# Designing a Minibinder Against a Burkholderia Phage Protein

The target is a bacteriophage protein from Burkholderia, and the sequence shown may be only one domain of it. The binder is a 94-residue helical minibinder.

Target sequence: MKKTTRTALFGALLAVATAGTAAAKSLDDALDCHSNGHKFVAPLLAAGDIQREPMHVESNSVNAFRTARPLTAYGFGVYVVLGYQANDPLFRPGDGTPIGDWAYGVVVRGTKSAVEEAVRKAGSDATVKQAFPFLTAIVCSSD

Starting binder sequence: SEEQRERIRAIRRRILEEYREHFLPLLRRALRGRGITLPDAVRAFFERVGAILEEEQRFLTPAEIEGLATFVLERVKARLGDDFEEVMFALMSQ

Co-folded model of the target and the binder:
Amino acid sequence: MKKTTRTALFGALLAVATAGTAAAKSLDDALDCHSNGHKFVAPLLAAGDIQREPMHVESNSVNAFRTARPLTAYGFGVYVVLGYQANDPLFRPGDGTPIGDWAYGVVVRGTKSAVEEAVRKAGSDATVKQAFPFLTAIVCSSD
Amino acid sequence: SEEQRERIRAIRRRILEEYREHFLPLLRRALRGRGITLPDAVRAFFERVGAILEEEQRFLTPAEIEGLATFVLERVKARLGDDFEEVMFALMSQ
Repeated sequence: MKKTTRTALFGALLAVATAGTAAAKSLDDALDCHSNGHKFVAPLLAAGDIQREPMHVESNSVNAFRTARPLTAYGFGVYVVLGYQANDPLFRPGDGTPIGDWAYGVVVRGTKSAVEEAVRKAGSDATVKQAFPFLTAIVCSSD
Repeated sequence: SEEQRERIRAIRRRILEEYREHFLPLLRRALRGRGITLPDAVRAFFERVGAILEEEQRFLTPAEIEGLATFVLERVKARLGDDFEEVMFALMSQ
């Protein structure tokens, strides 16, 4: 008698066990260059999507942040998140001339030509720069 | 499709051939301090992989390109261990 009563409870536990696959967060909406370094990076830090300590600060003051959770841009996986905002303590200064008032973007795992096509199809004004043959930066800047 | 999966497998095999025939010898020279740095050895290998991807990319989706890039990065990471991030950083810093 006790064995038949537990069938419904076992099924409920299995349903709970199938929850929890997190989809990668898309950054596409921000990469149209209508944001800035603070507006782009601050929410990602607050959500725990990127690591708080920058892995590198470029001489032009662009900070690079490791991802803490999967992120995508135009279907490409994000390798690092980039940001800078003048006079913003969120970002560490580099040892050279800052890139401008602000910059933000991502480095993705994709070729320059494939990423350029995706950025252009999205109607974005972002600059696409090859970091390596298969690591490509998508950058928005004040200038 | 099965045709596309075979294409991906063929590209992976070409990448592994470049890894064994080109990268590993350069890596050994770099680790011995013989005329090439560790970042330069990795750059040379990435340029060869990039040529393969540039040739093939018109037949690939963004997700497939990303998957191949990840395949390459994980191979190099596994080989370099703790040196990987410093090497990648040196290469990206111009």

## The site

The target offers a greasy patch edged with charge. Phe132 and Phe134 lie at its center, with Tyr79 and Leu135 close by. Arg109 adds a positive charge beside Phe134, and Arg66 adds another toward the rim. A loop through Gly75, Phe76 and Gly77 borders one side, while Met55, His56 and Glu58 border another.

The starting binder covers this surface with three helices. Helix 3 brings Phe46, Val49 and Leu53 to the target's phenylalanines. Helix 4 reaches Arg109 and the glycine-rich loop, and helix 5 lays Met88, Leu91 and Met92 against Phe132.

Both the structures and the outcomes below are computer predictions made at the binding interface, not laboratory measurements. Each round tests a substitution on the incumbent, the best design so far.

## The charged rim and the start of helix 3

Problem: Binder residue Glu85 sits on helix 5 and carries a negative charge. What happens if that charge is reversed with Glu85Arg?

Solution: Glu85Arg is expected to hurt, and the starting design remains the incumbent. Glu85 forms a salt bridge with the target's Arg66. The new arginine places a second positive charge near that residue, so repulsion in place of attraction is the likely reason. A new hydrogen bond from binder Gln57 to the backbone of target Ala114 does not make up the difference.

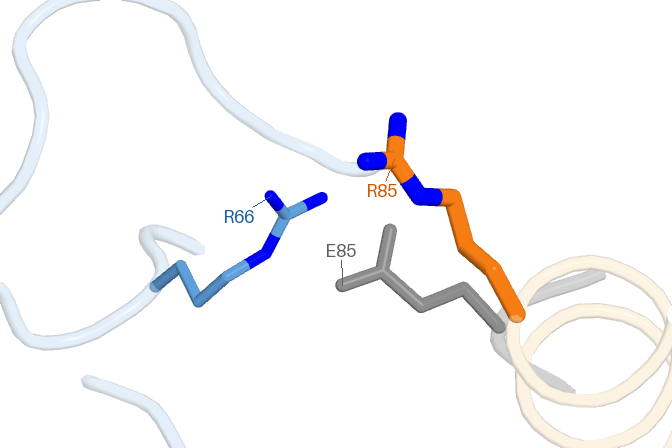
Glu85Arg on the binder, with the old side chain in gray, the new one in orange and the target's Arg66 in blue. The close-ups each come from a single predicted structure, whose polar contacts are dashed; only those that persist from model to model count as bonds in the text.

Problem: Pro39 is on helix 3 of the binder. Would a large aromatic side chain do more there, as in Pro39Phe?

Solution: Pro39Phe scores level with the incumbent, which stays in place. Neither proline nor phenylalanine keeps a lasting contact with the target, so the added bulk probably finds nothing to press against. Elsewhere, Glu85 now touches target Met55 and Ser93 hydrogen-bonds to target Glu58, but the overall prediction hardly moves.

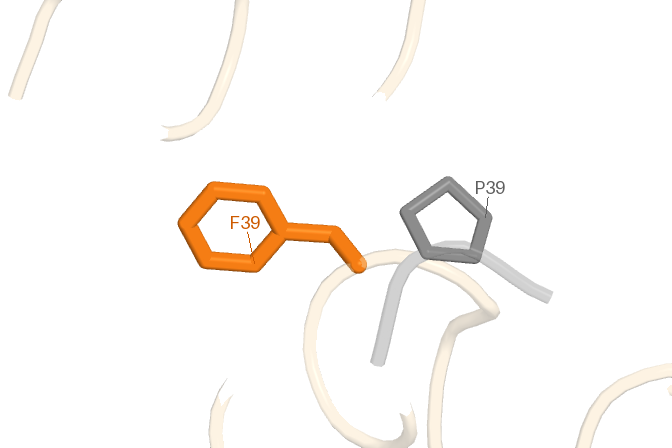
Pro39Phe on the binder, with no target residue close enough to be drawn.

## Helix 5 and an outlying loop

Problem: Met92 lies near the end of helix 5. How much does its long side chain matter, if Met92Ala cuts it back to a methyl group?

Solution: Met92Ala is a poorer predicted binder, and the incumbent is unchanged. Methionine rests against the target's Phe132, whereas alanine makes only marginal contact with it. The likely cost is lost greasy surface over an aromatic ring.

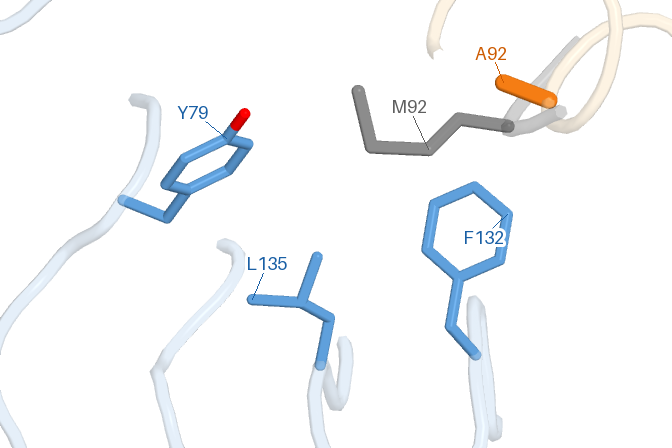
Met92Ala on the binder, with the target's Tyr79, Phe132 and Leu135.

Problem: Arg34 sits in a binder loop. Does its charge matter to the target, if Arg34Glu turns it from positive to negative?

Solution: Arg34Glu leaves predicted affinity about where it was, so the incumbent carries on. Neither side chain holds a stable contact with the target. The charge is probably too remote from the interface to count for much.

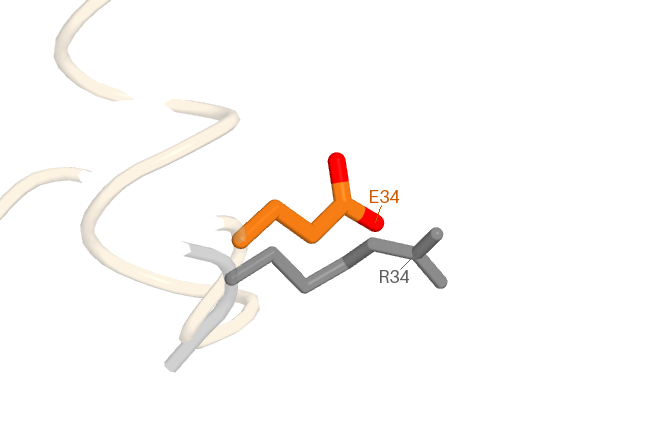
Arg34Glu on the binder, with no target residue close enough to be drawn.

Problem: Met88 is another methionine on helix 5. Could an aromatic ring with a hydroxyl group serve better, as in Met88Tyr?

Solution: Met88Tyr scores below the incumbent and is not kept. This is surprising from the contacts alone. Methionine touches Phe132, while tyrosine touches Tyr79, Phe132 and Leu135 on the target. Binder Glu66 also gains a hydrogen bond to the backbone of target Gly77, and Glu85 reaches Met55. The contacts do not explain the drop; they show only that a longer list of neighbors need not mean a better prediction.

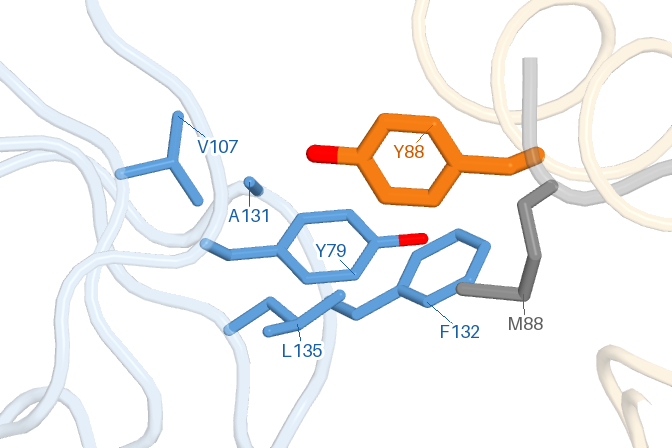
Met88Tyr on the binder, with the target's Tyr79, Val107, Ala131, Phe132 and Leu135.

## Greasy residues on helices 4 and 5

Problem: Leu73 on helix 4 is a greasy residue facing the target. Does the shape of the side chain matter when its size does not change, as in Leu73Ile?

Solution: With Leu73Ile the modelled interaction gets stronger, and this version becomes the incumbent. Leucine lies against Tyr79, Arg109 and Phe134. Isoleucine keeps the last two and exchanges Tyr79 for Leu135. Farther off, Glu85 now meets Met55, and Ser93 hydrogen-bonds to Glu58. The branched side chain may simply fit this greasy pocket better, though the contacts do not prove it.

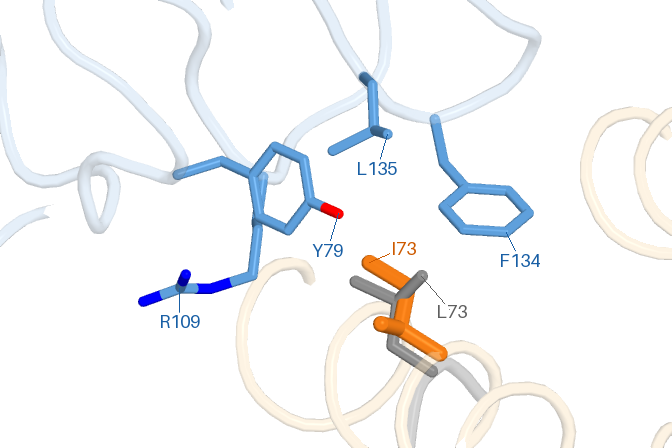
Leu73Ile on the binder, with the target's Tyr79, Arg109, Phe134 and Leu135.

Problem: Leu91 on helix 5 is also greasy and faces the target. Does the same change of shape, Leu91Ile, work there?

Solution: Leu91Ile lowers predicted affinity, so the incumbent with Ile73 is retained. Both side chains touch Phe132, and their size and polarity are nearly the same. Binder Ile65 loses its contact with target Gly110, but that is thin evidence for a cause. The direct contacts leave the result largely unexplained.

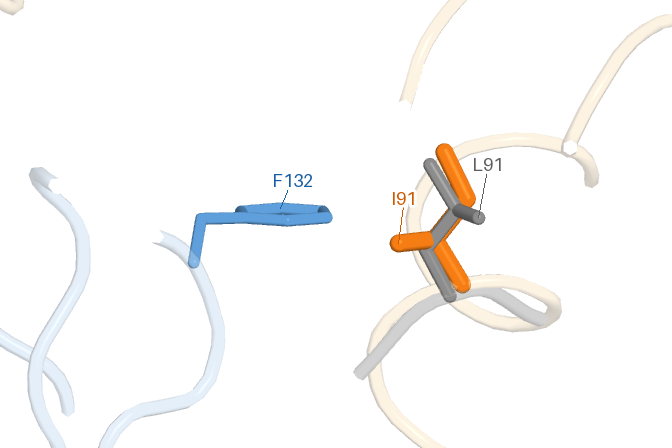
Leu91Ile on the binder, with the target's Phe132.

## Position 69 on helix 4

Problem: Ala69 is a small residue on the target-facing side of helix 4. Can it take on a single hydroxyl group, as in Ala69Ser?

Solution: Ala69Ser is expected to hurt badly, and the incumbent keeps its alanine. Serine still touches Arg109 and Phe134, just as alanine does. The likely penalty comes from placing a polar group against a greasy surface. The contacts of Glu85 with Met55 and of Ser93 with Glu58 also disappear, so the local change may not be the whole story.

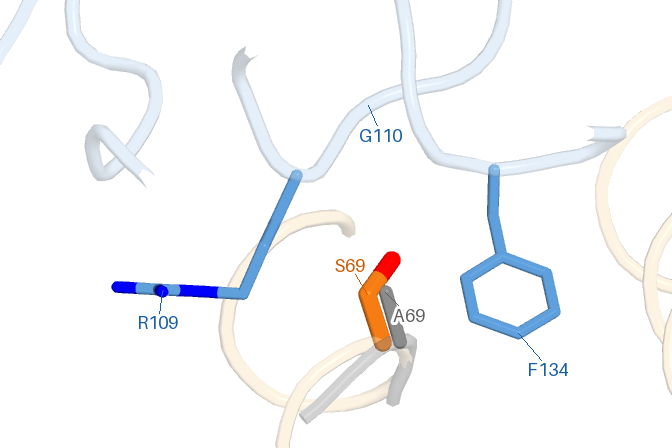
Ala69Ser on the binder, with the target's Arg109, Gly110 and Phe134.

Problem: What if the same position receives a long, positively charged side chain, Ala69Arg?

Solution: Ala69Arg falls far below the incumbent, which stands. Alanine sits against Arg109 and Phe134, but the arginine variant cannot be placed reliably in the model, so its contacts cannot be read. A large, charged group beside the target's own Arg109 is a plausible source of trouble.

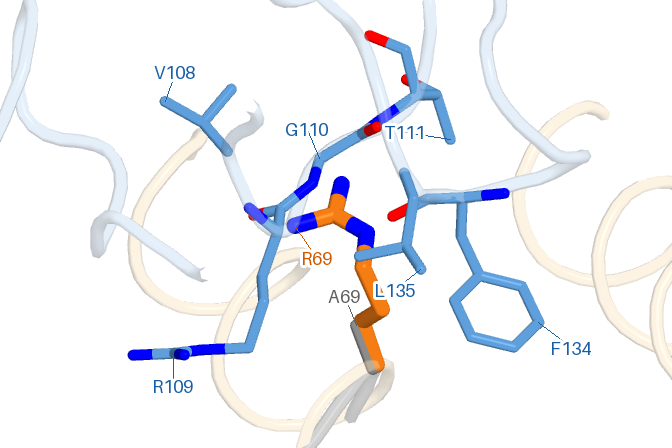
Ala69Arg laid onto the earlier design's pose, with the target's Val108, Arg109, Gly110, Thr111, Phe134 and Leu135.

## Position 66, opposite Arg109

Problem: Glu66 on helix 4 is negatively charged. Is its full length needed, or would the shorter acid in Glu66Asp do?

Solution: Glu66Asp is a better predicted binder and becomes the new incumbent, alongside Ile73. Glutamate touches Gly77 and Arg109 and forms a salt bridge with Arg109. Aspartate gives up Gly77 but keeps the salt bridge, so the shorter acid may suit the space better. The surroundings shift too: Gln57 trades its hydrogen bond with Thr111 for contact with Ala114, and the Glu85–Met55 and Ser93–Glu58 contacts fade. The gain therefore cannot be read from a simple contact tally.

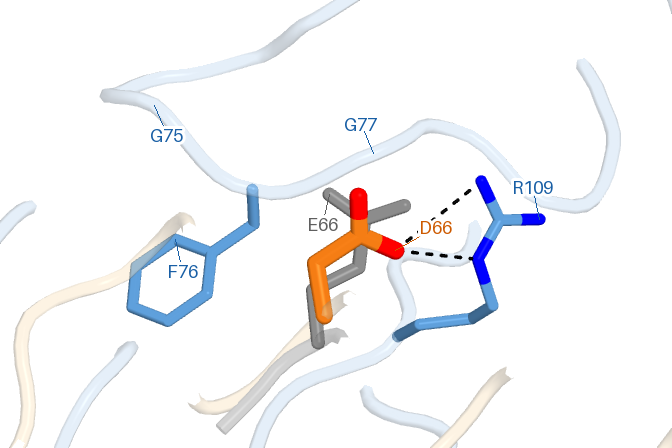
Glu66Asp on the binder, with the target's Gly75, Phe76, Gly77 and Arg109.

Problem: Could a greasy side chain replace the acid altogether, as in Asp66Met?

Solution: Asp66Met weakens the modelled interaction severely, and Asp66 stays in the incumbent. Methionine touches both Gly77 and Arg109, so contact itself is not missing. What it lacks is a polar group to answer Arg109, which is the probable reason for the fall. Gln57 also leaves Ala114, and Ile65 leaves Phe76.

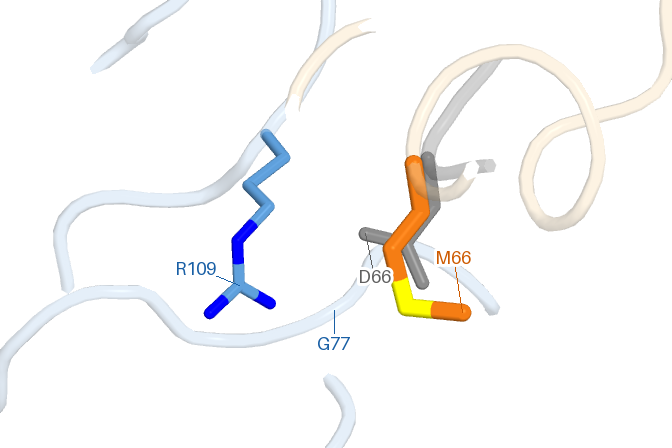
Asp66Met on the binder, with the target's Gly77 and Arg109.

## Helices 3 and 4 around Phe134

Problem: Phe46 on helix 3 is a large aromatic residue. Does the site need that ring, or will Phe46Ile serve?

Solution: Phe46Ile comes out about even with the incumbent, which is not replaced. Phenylalanine touches Phe132 and Phe134; isoleucine touches both and adds Pro133. Both are greasy, which probably lets either one serve. Other contacts come and go: Glu85 meets Met55, Phe89 meets Ala64 and Ser93 bonds to Glu58, while Glu47 loses Pro133 and Gln57 loses Ala114.

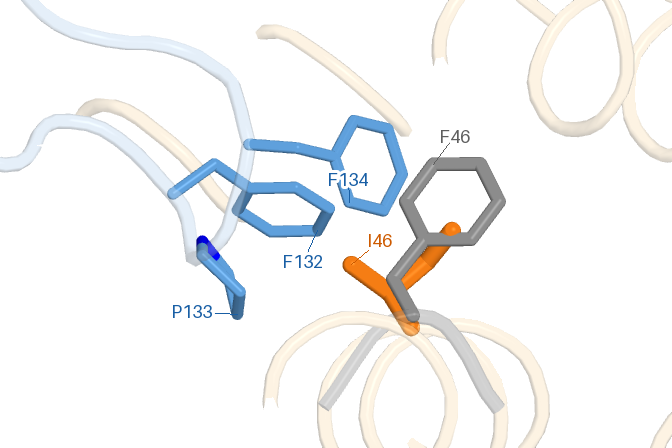
Phe46Ile on the binder, with the target's Phe132, Pro133 and Phe134.

Problem: Back at position 69, can a polar but uncharged side chain earn its place through hydrogen bonds, as in Ala69Gln?

Solution: Ala69Gln is a much poorer predicted binder, so alanine remains. Glutamine touches Arg109, Gly110 and Phe134 and hydrogen-bonds to the backbone of Gly110 and Phe134. Gln57 also gains a hydrogen bond to Ser113, while Ile65 loses Phe76. The new bonds probably fail to repay the cost of bringing polarity to this spot.

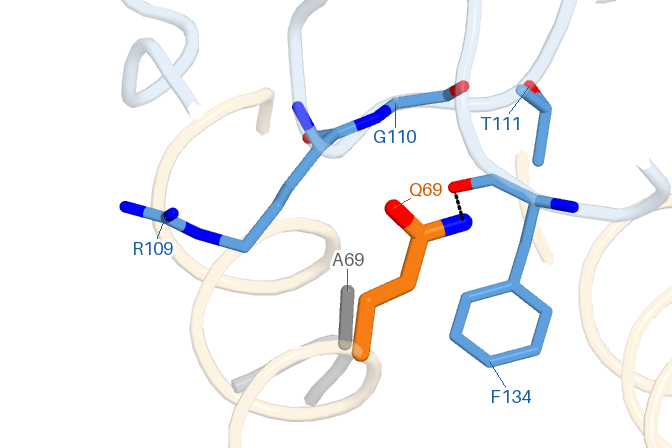
Ala69Gln on the binder, with the target's Arg109, Gly110, Thr111 and Phe134.

## The Met55 and His56 edge

Problem: Phe89 is an aromatic residue on helix 5. Would a smaller, branched side chain suit its surroundings, as in Phe89Ile?

Solution: Predicted affinity rises with Phe89Ile, which joins Ile73 and Asp66 in the incumbent. Phenylalanine touches His56 alone, while isoleucine touches both Met55 and His56. Glu85 also reaches Met55, though Gln57 loses Ala114. A compact greasy side chain may fit this edge better than a broad ring.

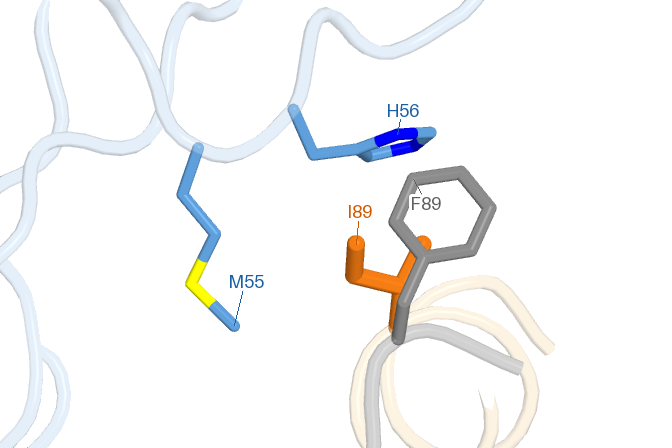
Phe89Ile on the binder, with the target's Met55 and His56.

Problem: Does that position depend on isoleucine's particular branching, or is Ile89Leu just as good?

Solution: Ile89Leu makes no clear difference, and isoleucine is kept. Leucine holds His56 but loses Met55, and Met88 loses Tyr79. The similar size and greasiness of the two residues probably explain the tie, and the Met55 contact does not seem decisive by itself.

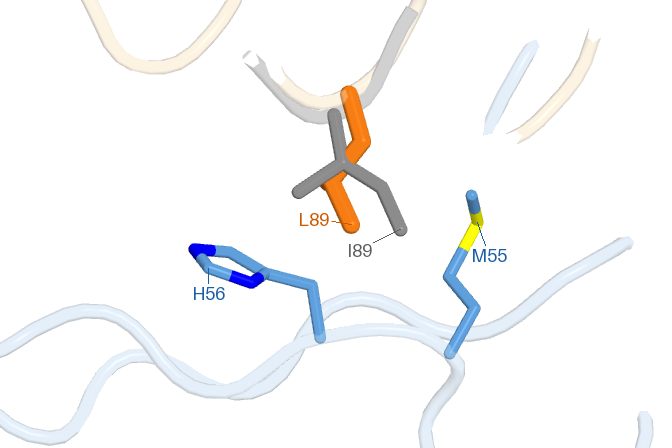
Ile89Leu on the binder, with the target's Met55 and His56.

## Helix 4, from Gly77 to Leu135

Problem: Does position 66 need a negative charge, or only a polar group? Asp66Asn removes the charge at nearly the same size.

Solution: Asp66Asn scores about the same as the incumbent, and aspartate stays. Aspartate has a salt bridge with Arg109; asparagine has a hydrogen bond to Arg109 and another to the backbone of Gly77. Those polar contacts plausibly offset the lost charge. Met88 gains Phe132, while Arg43 loses it.

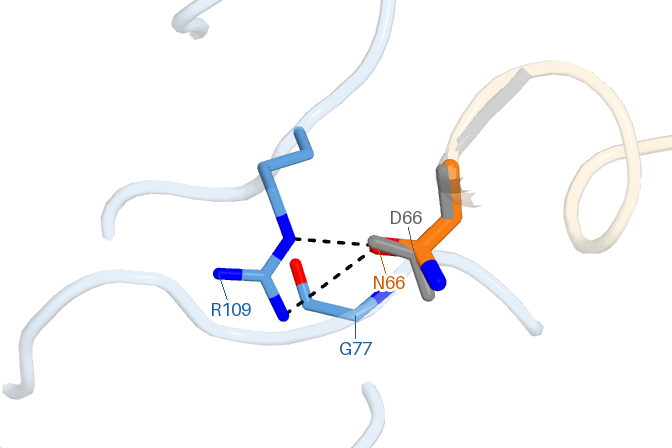
Asp66Asn on the binder, with the target's Gly77 and Arg109.

Problem: Can position 73 hold a full aromatic ring, as in Ile73Phe?

Solution: Ile73Phe neither helps nor hurts noticeably, so isoleucine remains. It touches Arg109 and Phe134, whereas phenylalanine touches Tyr79, Phe134 and Leu135. Met88 swaps Tyr79 for Phe132, Met92 gains Leu135 and Ile65 loses Gly110. Greasy contact is exchanged rather than clearly increased, which may be why the result is flat.

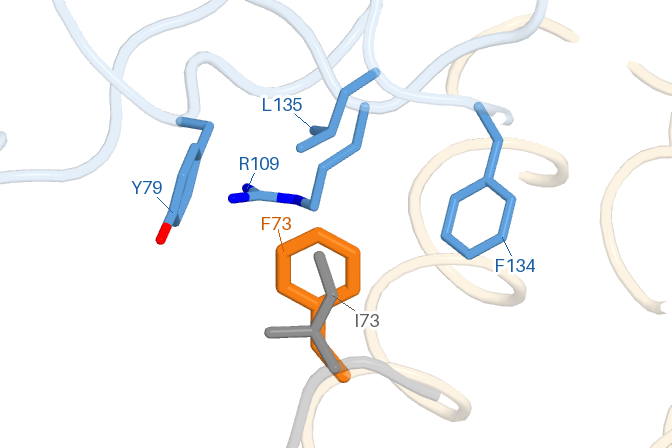
Ile73Phe on the binder, with the target's Tyr79, Arg109, Phe134 and Leu135.

## The final design

The best design carries three substitutions: Leu73Ile, Glu66Asp and Phe89Ile. It scores far above the starting design, and its interface is predicted with confidence.

Final binder sequence: SEEQRERIRAIRRRILEEYREHFLPLLRRALRGRGITLPDAVRAFFERVGAILEEEQRFLTPAEIDGLATFVIERVKARLGDDFEEVMIALMSQ

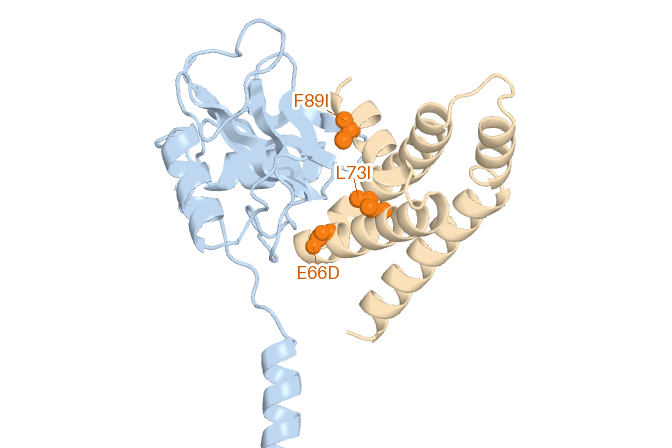
The whole final complex, with the target in pale blue, the binder in pale orange and the side chains that differ from the start as orange spheres.

## What this target wants from a binder

The predictions favor a greasy core over Phe132 and Phe134. Position 46 accepts phenylalanine or isoleucine. Position 73 favors isoleucine over leucine, with phenylalanine about equal to isoleucine. On helix 5, methionine is preferred to alanine at 92 and to tyrosine at 88, and leucine to isoleucine at 91. Val49, Leu53 and Val72 also touch Phe134 in the model, but no substitution tests them.

Position 69 should stay small and nonpolar: serine, glutamine and arginine all bring large predicted losses. Position 66 needs a polar partner for Arg109. Aspartate is favored over glutamate, asparagine performs about as well as aspartate, and methionine fares far worse.

At the rim, a negative charge at 85 suits Arg66, and a positive one should be avoided. Near Met55 and His56, position 89 favors isoleucine or leucine over phenylalanine. Positions 34 and 39 seem to matter little in the changes tried. Across the site, the predictions favor matching each spot's chemistry over collecting extra contacts.